Scientist: How does a nanobody hold a site where greasy and charged side chains sit side by side? On the bacterial addiction module toxin RelE, it faces a helix and neighbouring strands, and must cover hydrophobic patches without stranding polar groups.

The target is: MYKIELSNLAGKELEKIYRSDPKLYSRFITVIESLKIAPLQGKCLKGKLKGDYSFLVGDYRIIYTIHKYRLLVYIIDLGHRGEIYRQRS

The starting nanobody is: QVQLQESGGGLVQPGGSLRLSCAASGFTFSSYNMYWVRQAPEKGLEWVSTINGIDGNTYYKDSVKGRFTVSRDNAKNTLYLQMNSLKPEDAAQYYCARFKGPFSNELYRGQGTQVTVSS

Folding the sequences together gives this model.
């Protein structure tokens, strides 16, 4: 069973989503929670994000990495599919 | 005030079937992912199956795929596990469970229901 940790960026995006769209927030939470058990269910990314994973939530997605030896899923970023970047500012 | 109560366990022969139920109260059942976990004597807690709350997607431990089916009835606040083609290695105390928080690995679970598989 994996632990879940959020980057500062992902935490801020979740807080914005909670304030503006509680139903979308709930969808993100259920997906993030499922990664504790099945972290490999996401799409394995290529190119510059090789080694990271993506999971779709409607028009949004979650970018995460898996630290297998620490049993840790690290949520790097989440947000709208067309505008998500690693370490957004 | 979260309450989970499992039922439907029993003694069956190998190849037999059982249907487990879990009555849930004290939370908005339809909004949460629900889990079946099990524990055999002298073994740790083992994940068996998941059904997501929002999208309804189901997930299974490899050793039970094709034999077990998780389902939920949100109108009745009830979680189910249909177990077919039971094997001796499936014998365990079965619990329905929910995580206590989105970033905690602690579980709410009931007292469990015993499944015994013997000839």
């Amino acid at each position: 069973m994996y632990k879940i940790e959020l980057s500062n960026l992902a935490g801020k995006e979740l807080e914005k989503i909670y304030r503006s769209d509680p139903k979308l927030y709930s969808r993100f939470i259920t997906v993030i929670e499922s990664l504790k058990i099945a972290p490999l269910q996401g799409k394995c990314l290529k190119g510059k994000l090789k080694g990271d994973y993506s999971f779709l939530v409607g028009d949004y997605r979650i970018i995460y990495t898996i630290h297998k030896y620490r049993l840790l899923v690290y949520i790097i970023d989440l947000g709208h599919r067309g505008e998500i970047y690693r370490q957004r500012s | 005030q979260v309450q989970l109560q499992e039922s439907g366990g029993g003694l069956v022969q190998p190849g037999g079937s059982l249907r487990l139920s879990c009555a849930a109260s004290g939370f908005t059942f339809s909004s949460y992912n629900m889990y079946w976990v099990r524990q055999a004597p002298e073994k740790g807690l083992e994940w068996v199956s998941t059904i997501n709350g929002i999208d309804g997607n189901t997930y299974y431990k490899d050793s039970v795929k094709g034999r077990f089916t998780v389902s939920r009835d949100n109108a009745k606040n009830t979680l189910y596990l249909q177990m077919n083609s039971l094997k001796p290695e499936d014998a365990a105390q079965y619990y329905c469970a929910r995580f206590k928080g989105p970033f905690s690995n602690e579980l709410y679970r009931g007292q469990g229901t015993q499944v015994t598989v013997s000839s």

Colleague: The structures and binding outcomes here are computed estimates, and none has been measured. Numbering runs sequentially along each chain, with no antibody scheme. Each mutant is compared with the parent sequence, the best design so far.

Scientist: In the binder's CDR3 loop, Phe99 lies against target Met1, Glu33 and Lys36. Binder Asn105 touches that methionine and hydrogen-bonds to target Lys36 and the Tyr2 backbone. Does tyrosine in place of Phe99, with glutamate in place of Asn105, weaken binding?

Colleague: Yes, predicted binding falls sharply. Tyr99 keeps the same neighbours, but Glu105 only rests against target Lys3. The lost hydrogen bonds are a plausible cause, though neither substitution is isolated.

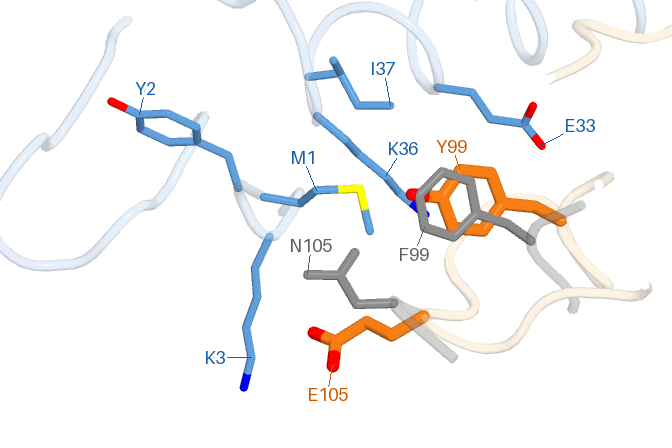
Binder Tyr99 and Glu105 with target Met1, Tyr2, Lys3, Glu33 and Lys36, showing old side chains in gray, new ones in orange and target residues in blue. The close-ups each come from a single predicted structure, whose polar contacts are dashed; the description keeps to bonds found in a majority of the models.

Scientist: Binder Gly101, in CDR3, grazes target Glu33 and Lys36. Suppose I claim that alanine in place of Gly101 makes a better binder. Do you agree?

Colleague: I disagree; it is predicted to bind far worse. No reliable bound arrangement emerges. Perhaps the loop needs a backbone shape that glycine adopts most easily.

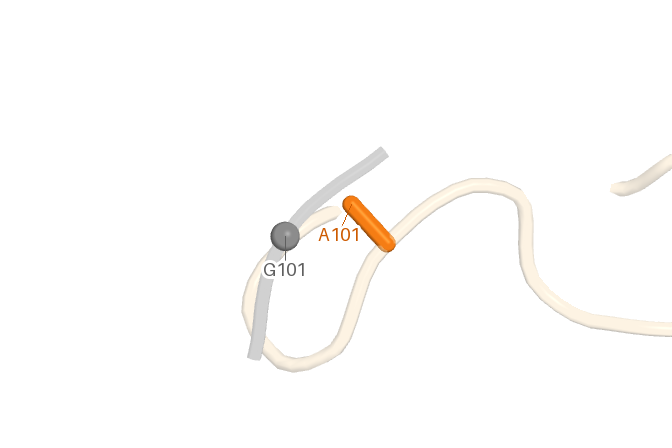
Alanine in place of binder Gly101.

Scientist: Nearby, binder Phe103 contacts target Ile4 and Leu6. Would isoleucine in place of Phe103 hurt the grip?

Colleague: Yes, it is expected to weaken it greatly, and the complex cannot be modelled with confidence. Isoleucine is hydrophobic too, so the ring's reach or shape may matter.

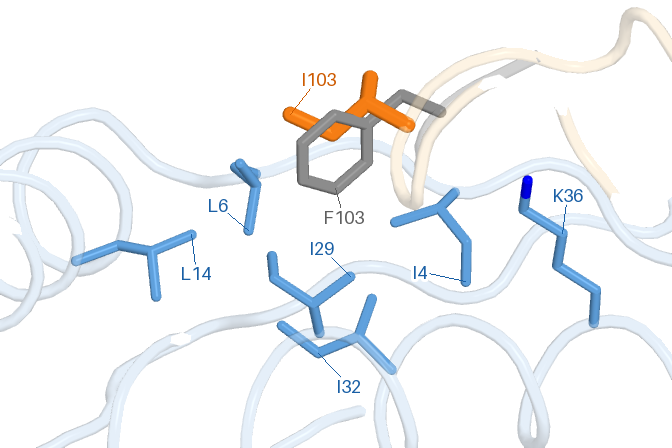
Isoleucine in place of binder Phe103, with target Ile4, Leu6 and Ile29.

Scientist: In CDR2, binder Asn52 just brushes Ser34 on the target helix. Does tyrosine in place of Asn52 weaken binding?

Colleague: Yes, the prediction is weaker. Tyr52 reaches target Val31, Ser34 and Phe55, hydrogen-bonding to the serine, and other binder aromatics gain contacts. However, binder Tyr59 loses its hydrogen bond to target Gln41, and binder Phe103 leaves target Ile4 and Leu6. These mixed changes do not clearly explain the decline.

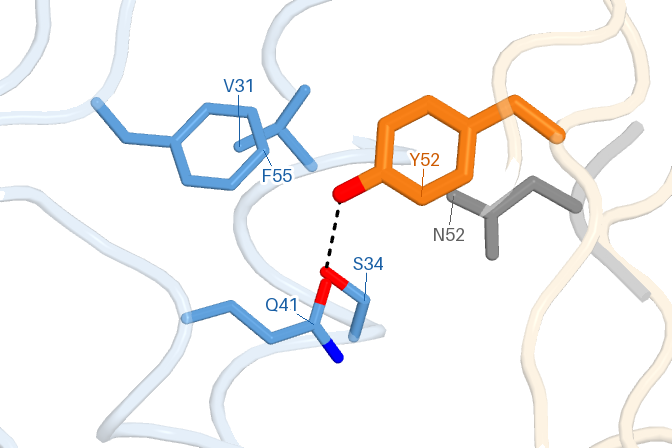
Tyrosine in place of binder Asn52, with target Val31, Ser34, Gln41 and Phe55.

Scientist: Binder Gly101 skims target Glu33 and Lys36, while binder Ser104 hydrogen-bonds to that lysine through its backbone. My claim is that aspartate in place of Gly101, with arginine in place of Ser104, binds better. Agree or disagree?

Colleague: Disagree; computed binding is worse. Arg104 keeps the backbone bond, but Asp101 hardly engages the lysine despite their opposite charges. Binder Pro102 gains contact with target Glu33, while binder Asn105 loses its bond to target Tyr2, suggesting an unfavorable shift of the loop.

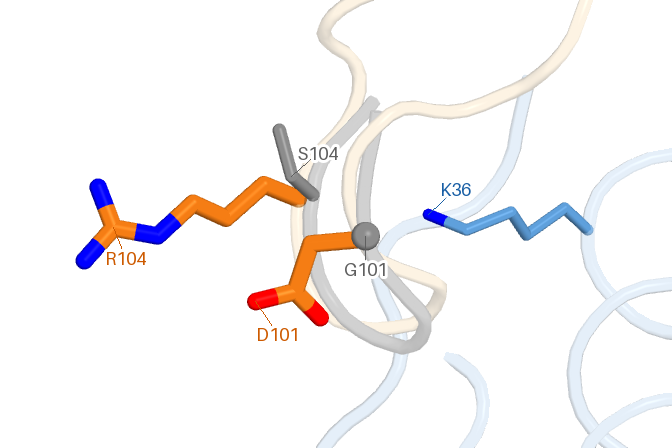
Binder Asp101 and Arg104 replacing glycine and serine, with target Lys36.

Scientist: Binder Phe99 meets target Met1, Glu33 and Lys36, and binder Phe103 meets target Ile4 and Leu6. Would aspartate in place of Phe99, with isoleucine in place of Phe103, hurt the grip?

Colleague: Yes, severely, according to the prediction, which leaves the binder's placement uncertain. Ile103 is already damaging alone, so the aspartate's share is unknown.

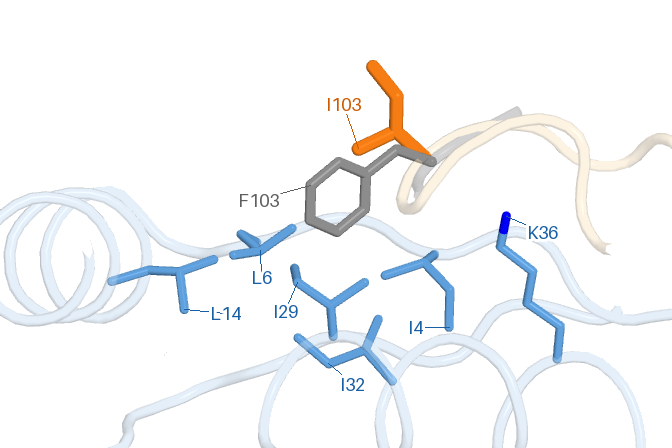
Isoleucine in place of binder Phe103, with target Ile4, Leu6 and Ile29.

Scientist: In CDR1, binder Asn33 touches target Thr30 and hydrogen-bonds to its backbone. Binder Tyr35 lies against target Glu33 and Ile37, hydrogen-bonding to the glutamate. Does tyrosine in place of Asn33, with aspartate in place of Tyr35, weaken binding?

Colleague: Yes, modelled binding is far weaker, with no trustworthy arrangement to inspect. Tyrosine might crowd the helix, and aspartate might repel target Glu33.

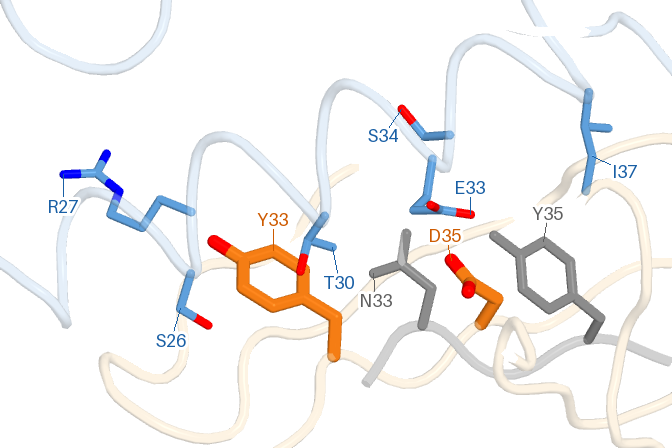
Binder Tyr33 and Asp35 replacing asparagine and tyrosine, with target Thr30, Glu33 and Ile37.

Scientist: Take isoleucine in place of binder Phe99, the ring against target Met1, Glu33 and Lys36. I claim this mutant binds better. Do you agree?

Colleague: No, it is predicted to bind much worse, and its docking is uncertain. A branched side chain probably cannot cover those long target side chains as a flat ring does.

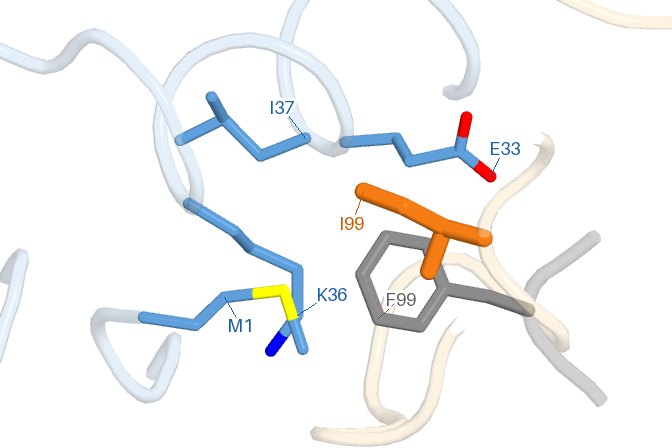
Isoleucine in place of binder Phe99, with target Met1, Glu33, Lys36 and Ile37.

Scientist: Two of those neighbours are charged. Would polar asparagine in place of binder Phe99 hurt the grip?

Colleague: Yes, the expected loss is large, and no dependable complex emerges. Glutamate and lysine have hydrocarbon stems beneath their charges, which may suit a ring better than a small amide.

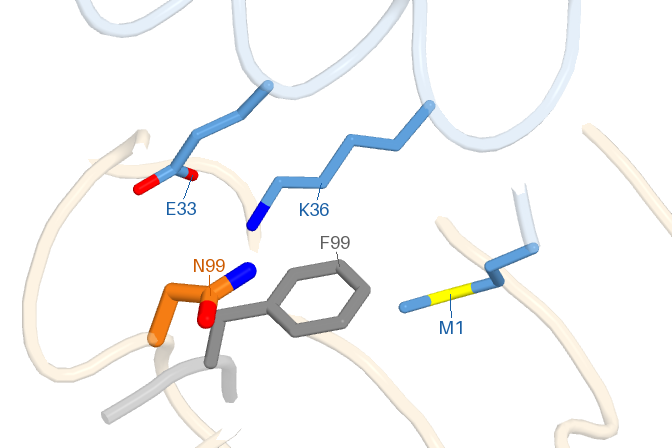
Asparagine in place of binder Phe99, with target Met1, Glu33 and Lys36.

Scientist: The parent sequence is still the starting one. In its CDR2, Asn52 brushes target Ser34, and Ile54 rests on target Ser26, Arg27 and Thr30. Does phenylalanine in place of Asn52, with tryptophan in place of Ile54, weaken binding?

Colleague: No, it strengthens predicted binding, and both substitutions enter the parent sequence. Phe52 covers target Thr30, Val31, Ser34 and Phe55, while Trp54 lies against target Arg27. Binder Tyr35, Trp47 and Tyr59 gain contacts with target Ser34, Ala38 and Phe55, respectively. Broader aromatic coverage may outweigh the losses, which include Tyr59's bond to target Gln41. Similar shifts accompany Tyr52, so the difference could lie in the absent hydroxyl, the tryptophan or both.

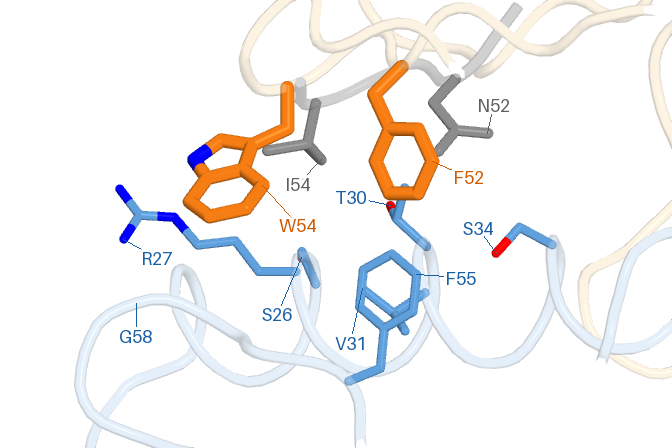
Binder Phe52 and Trp54 replacing asparagine and isoleucine, with target Arg27, Thr30, Val31, Ser34 and Phe55.

Scientist: Binder Tyr35 now touches target Ser34 and Ile37 and still bonds to Glu33, while binder Phe52 covers the patch around target Val31. I claim that arginine in place of Tyr35, with tyrosine in place of Phe52, binds better. Agree or disagree?

Colleague: Disagree; the prediction is far worse, without a convincing bound structure. Arginine could in principle pair with target Glu33, but may fit poorly. Either substitution could be responsible.

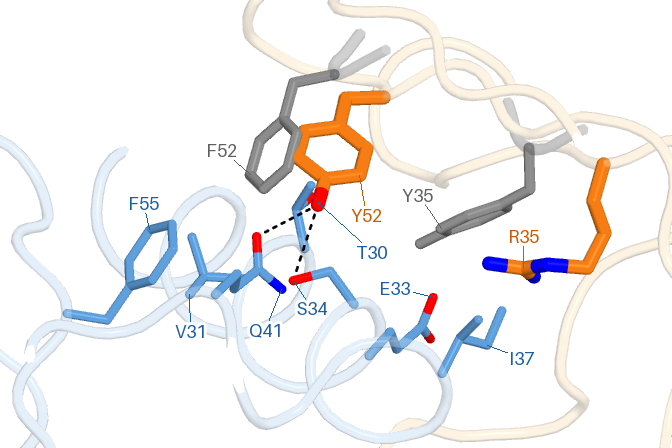
Binder Arg35 and Tyr52 replacing tyrosine and phenylalanine, with target Val31, Glu33, Ser34, Ile37 and Phe55.

Scientist: Would phenylalanine in place of binder Tyr35, removing just the hydroxyl that bonds to target Glu33, hurt the grip?

Colleague: Yes, computed binding drops steeply. Phe35 still meets target Ile37, but loses the Glu33 bond and the Ser34 contact. The hydroxyl probably anchors the ring and satisfies the carboxylate.

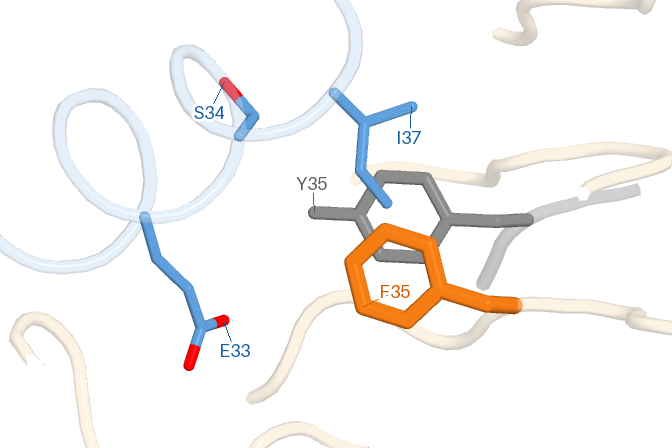
Phenylalanine in place of binder Tyr35, with target Glu33, Ser34 and Ile37.

Scientist: Binder Asn57, in CDR2, has no consistent contact with the target. Does arginine in place of Asn57 weaken binding?

Colleague: No, predicted binding improves, and Arg57 joins the parent sequence. It hydrogen-bonds to the backbone of target Leu56, on a strand. Its length probably bridges a gap that asparagine cannot.

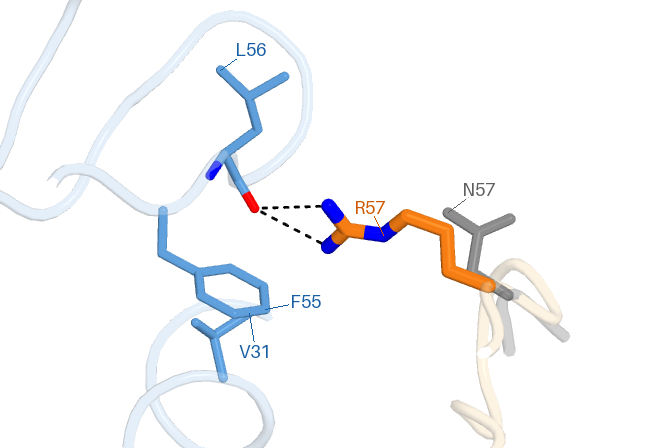
Arginine in place of binder Asn57, with target Val31, Phe55 and Leu56.

Scientist: Binder Asn33 still bonds to the backbone of target Thr30. Suppose I claim that tyrosine in place of Asn33, by itself, makes a better binder.

Colleague: I disagree; it is expected to bind far worse, and its position on the target is unresolved. A small amide likely fits against the helix where a bulky ring cannot.

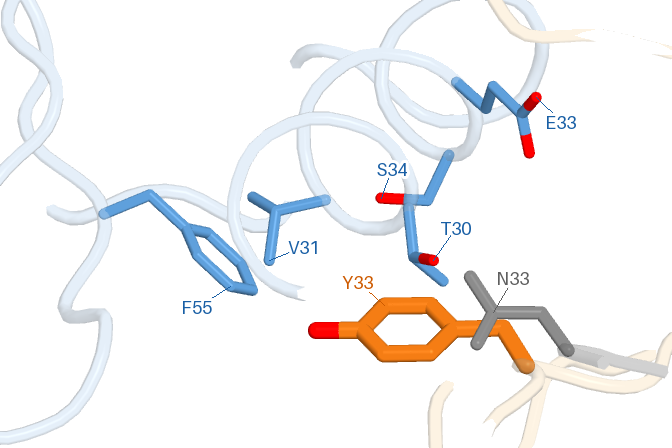
Tyrosine in place of binder Asn33, with target Thr30, Val31, Glu33 and Ser34.

Scientist: Binder Phe52 contacts target Val31, Ser34 and Phe55, and Leu107 in CDR3 contacts target Met1. Would tyrosine in place of Phe52, with arginine in place of Leu107, hurt the grip?

Colleague: Yes, the modelled grip is much weaker. Tyr52 hydrogen-bonds to target Ser34 and Gln41 but leaves Val31 and Phe55, and Arg107 scarcely reaches target Met1. Binder Tyr35 and Trp47 also lose contacts. The new polar bonds seem not to repay the lost hydrophobic contact, though the blame cannot be divided.

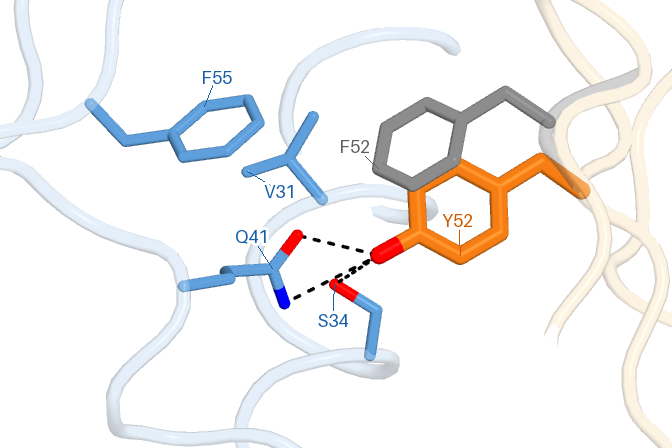
Tyrosine in place of binder Phe52, with target Val31, Ser34, Gln41 and Phe55.

Scientist: Binder Gly53, in CDR2, makes no lasting target contact. Does asparagine in place of Gly53 weaken binding?

Colleague: No, it is predicted to strengthen it, and Asn53 is kept. It only grazes target Thr30, so the contacts do not explain the gain.

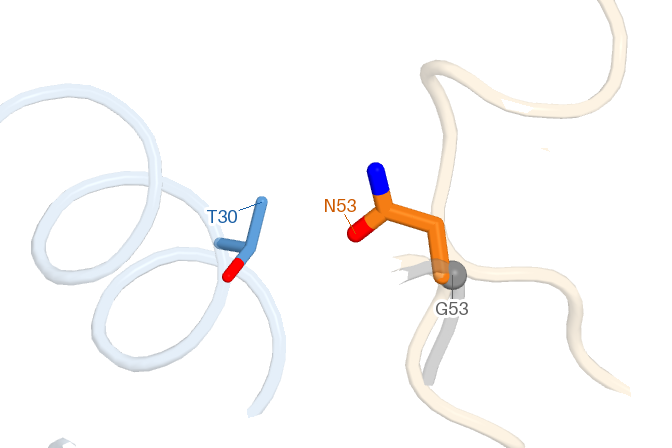
Asparagine in place of binder Gly53, with target Thr30.

Scientist: Which design comes out best overall?

Colleague: The one carrying Phe52, Asn53, Trp54 and Arg57, all in CDR2. Its interface is confidently modelled, and its predicted binding is far better than the starting nanobody's.

Its sequence is: QVQLQESGGGLVQPGGSLRLSCAASGFTFSSYNMYWVRQAPEKGLEWVSTIFNWDGRTYYKDSVKGRFTVSRDNAKNTLYLQMNSLKPEDAAQYYCARFKGPFSNELYRGQGTQVTVSS

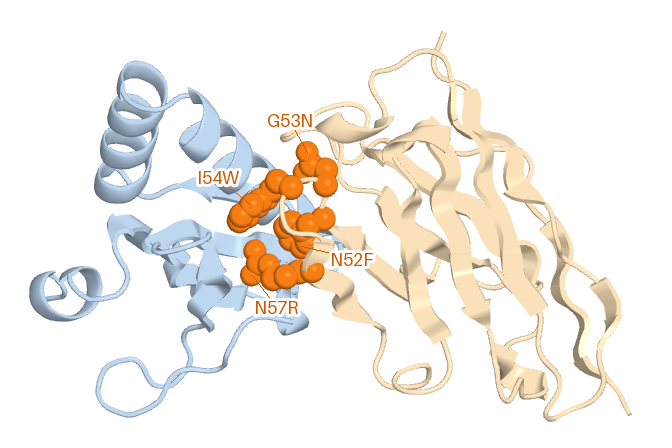
The whole final complex, with the target pale blue, the binder pale orange and side chains that differ from the start as orange spheres.

Scientist: So what does this target want from a binder?

Colleague: The predictions favor aromatic coverage with well-placed hydrogen bonds. In CDR1, they favor compact Asn33 against the backbone of target Thr30, and Tyr35 with its hydroxyl on target Glu33. In CDR2, they favor Phe52 over target Val31 and Phe55 together with Trp54 against target Arg27, Thr30 and Val57, plus Asn53 and a long donor, Arg57, reaching the target strand. Binder Tyr59 and framework Trp47 extend the aromatic surface.

In CDR3, they favor phenylalanine at 99, beside target Met1, and at 103, now beside target Ile29. They also favor keeping binder Gly101 in the stretch whose backbone bonds to target Lys36 and, less certainly, binder Asn105 and Leu107 at the target's N-terminus. They argue against replacing those CDR3 rings with smaller side chains, putting a bulky ring at binder position 33, removing the hydroxyl at 35 or using tyrosine at 52.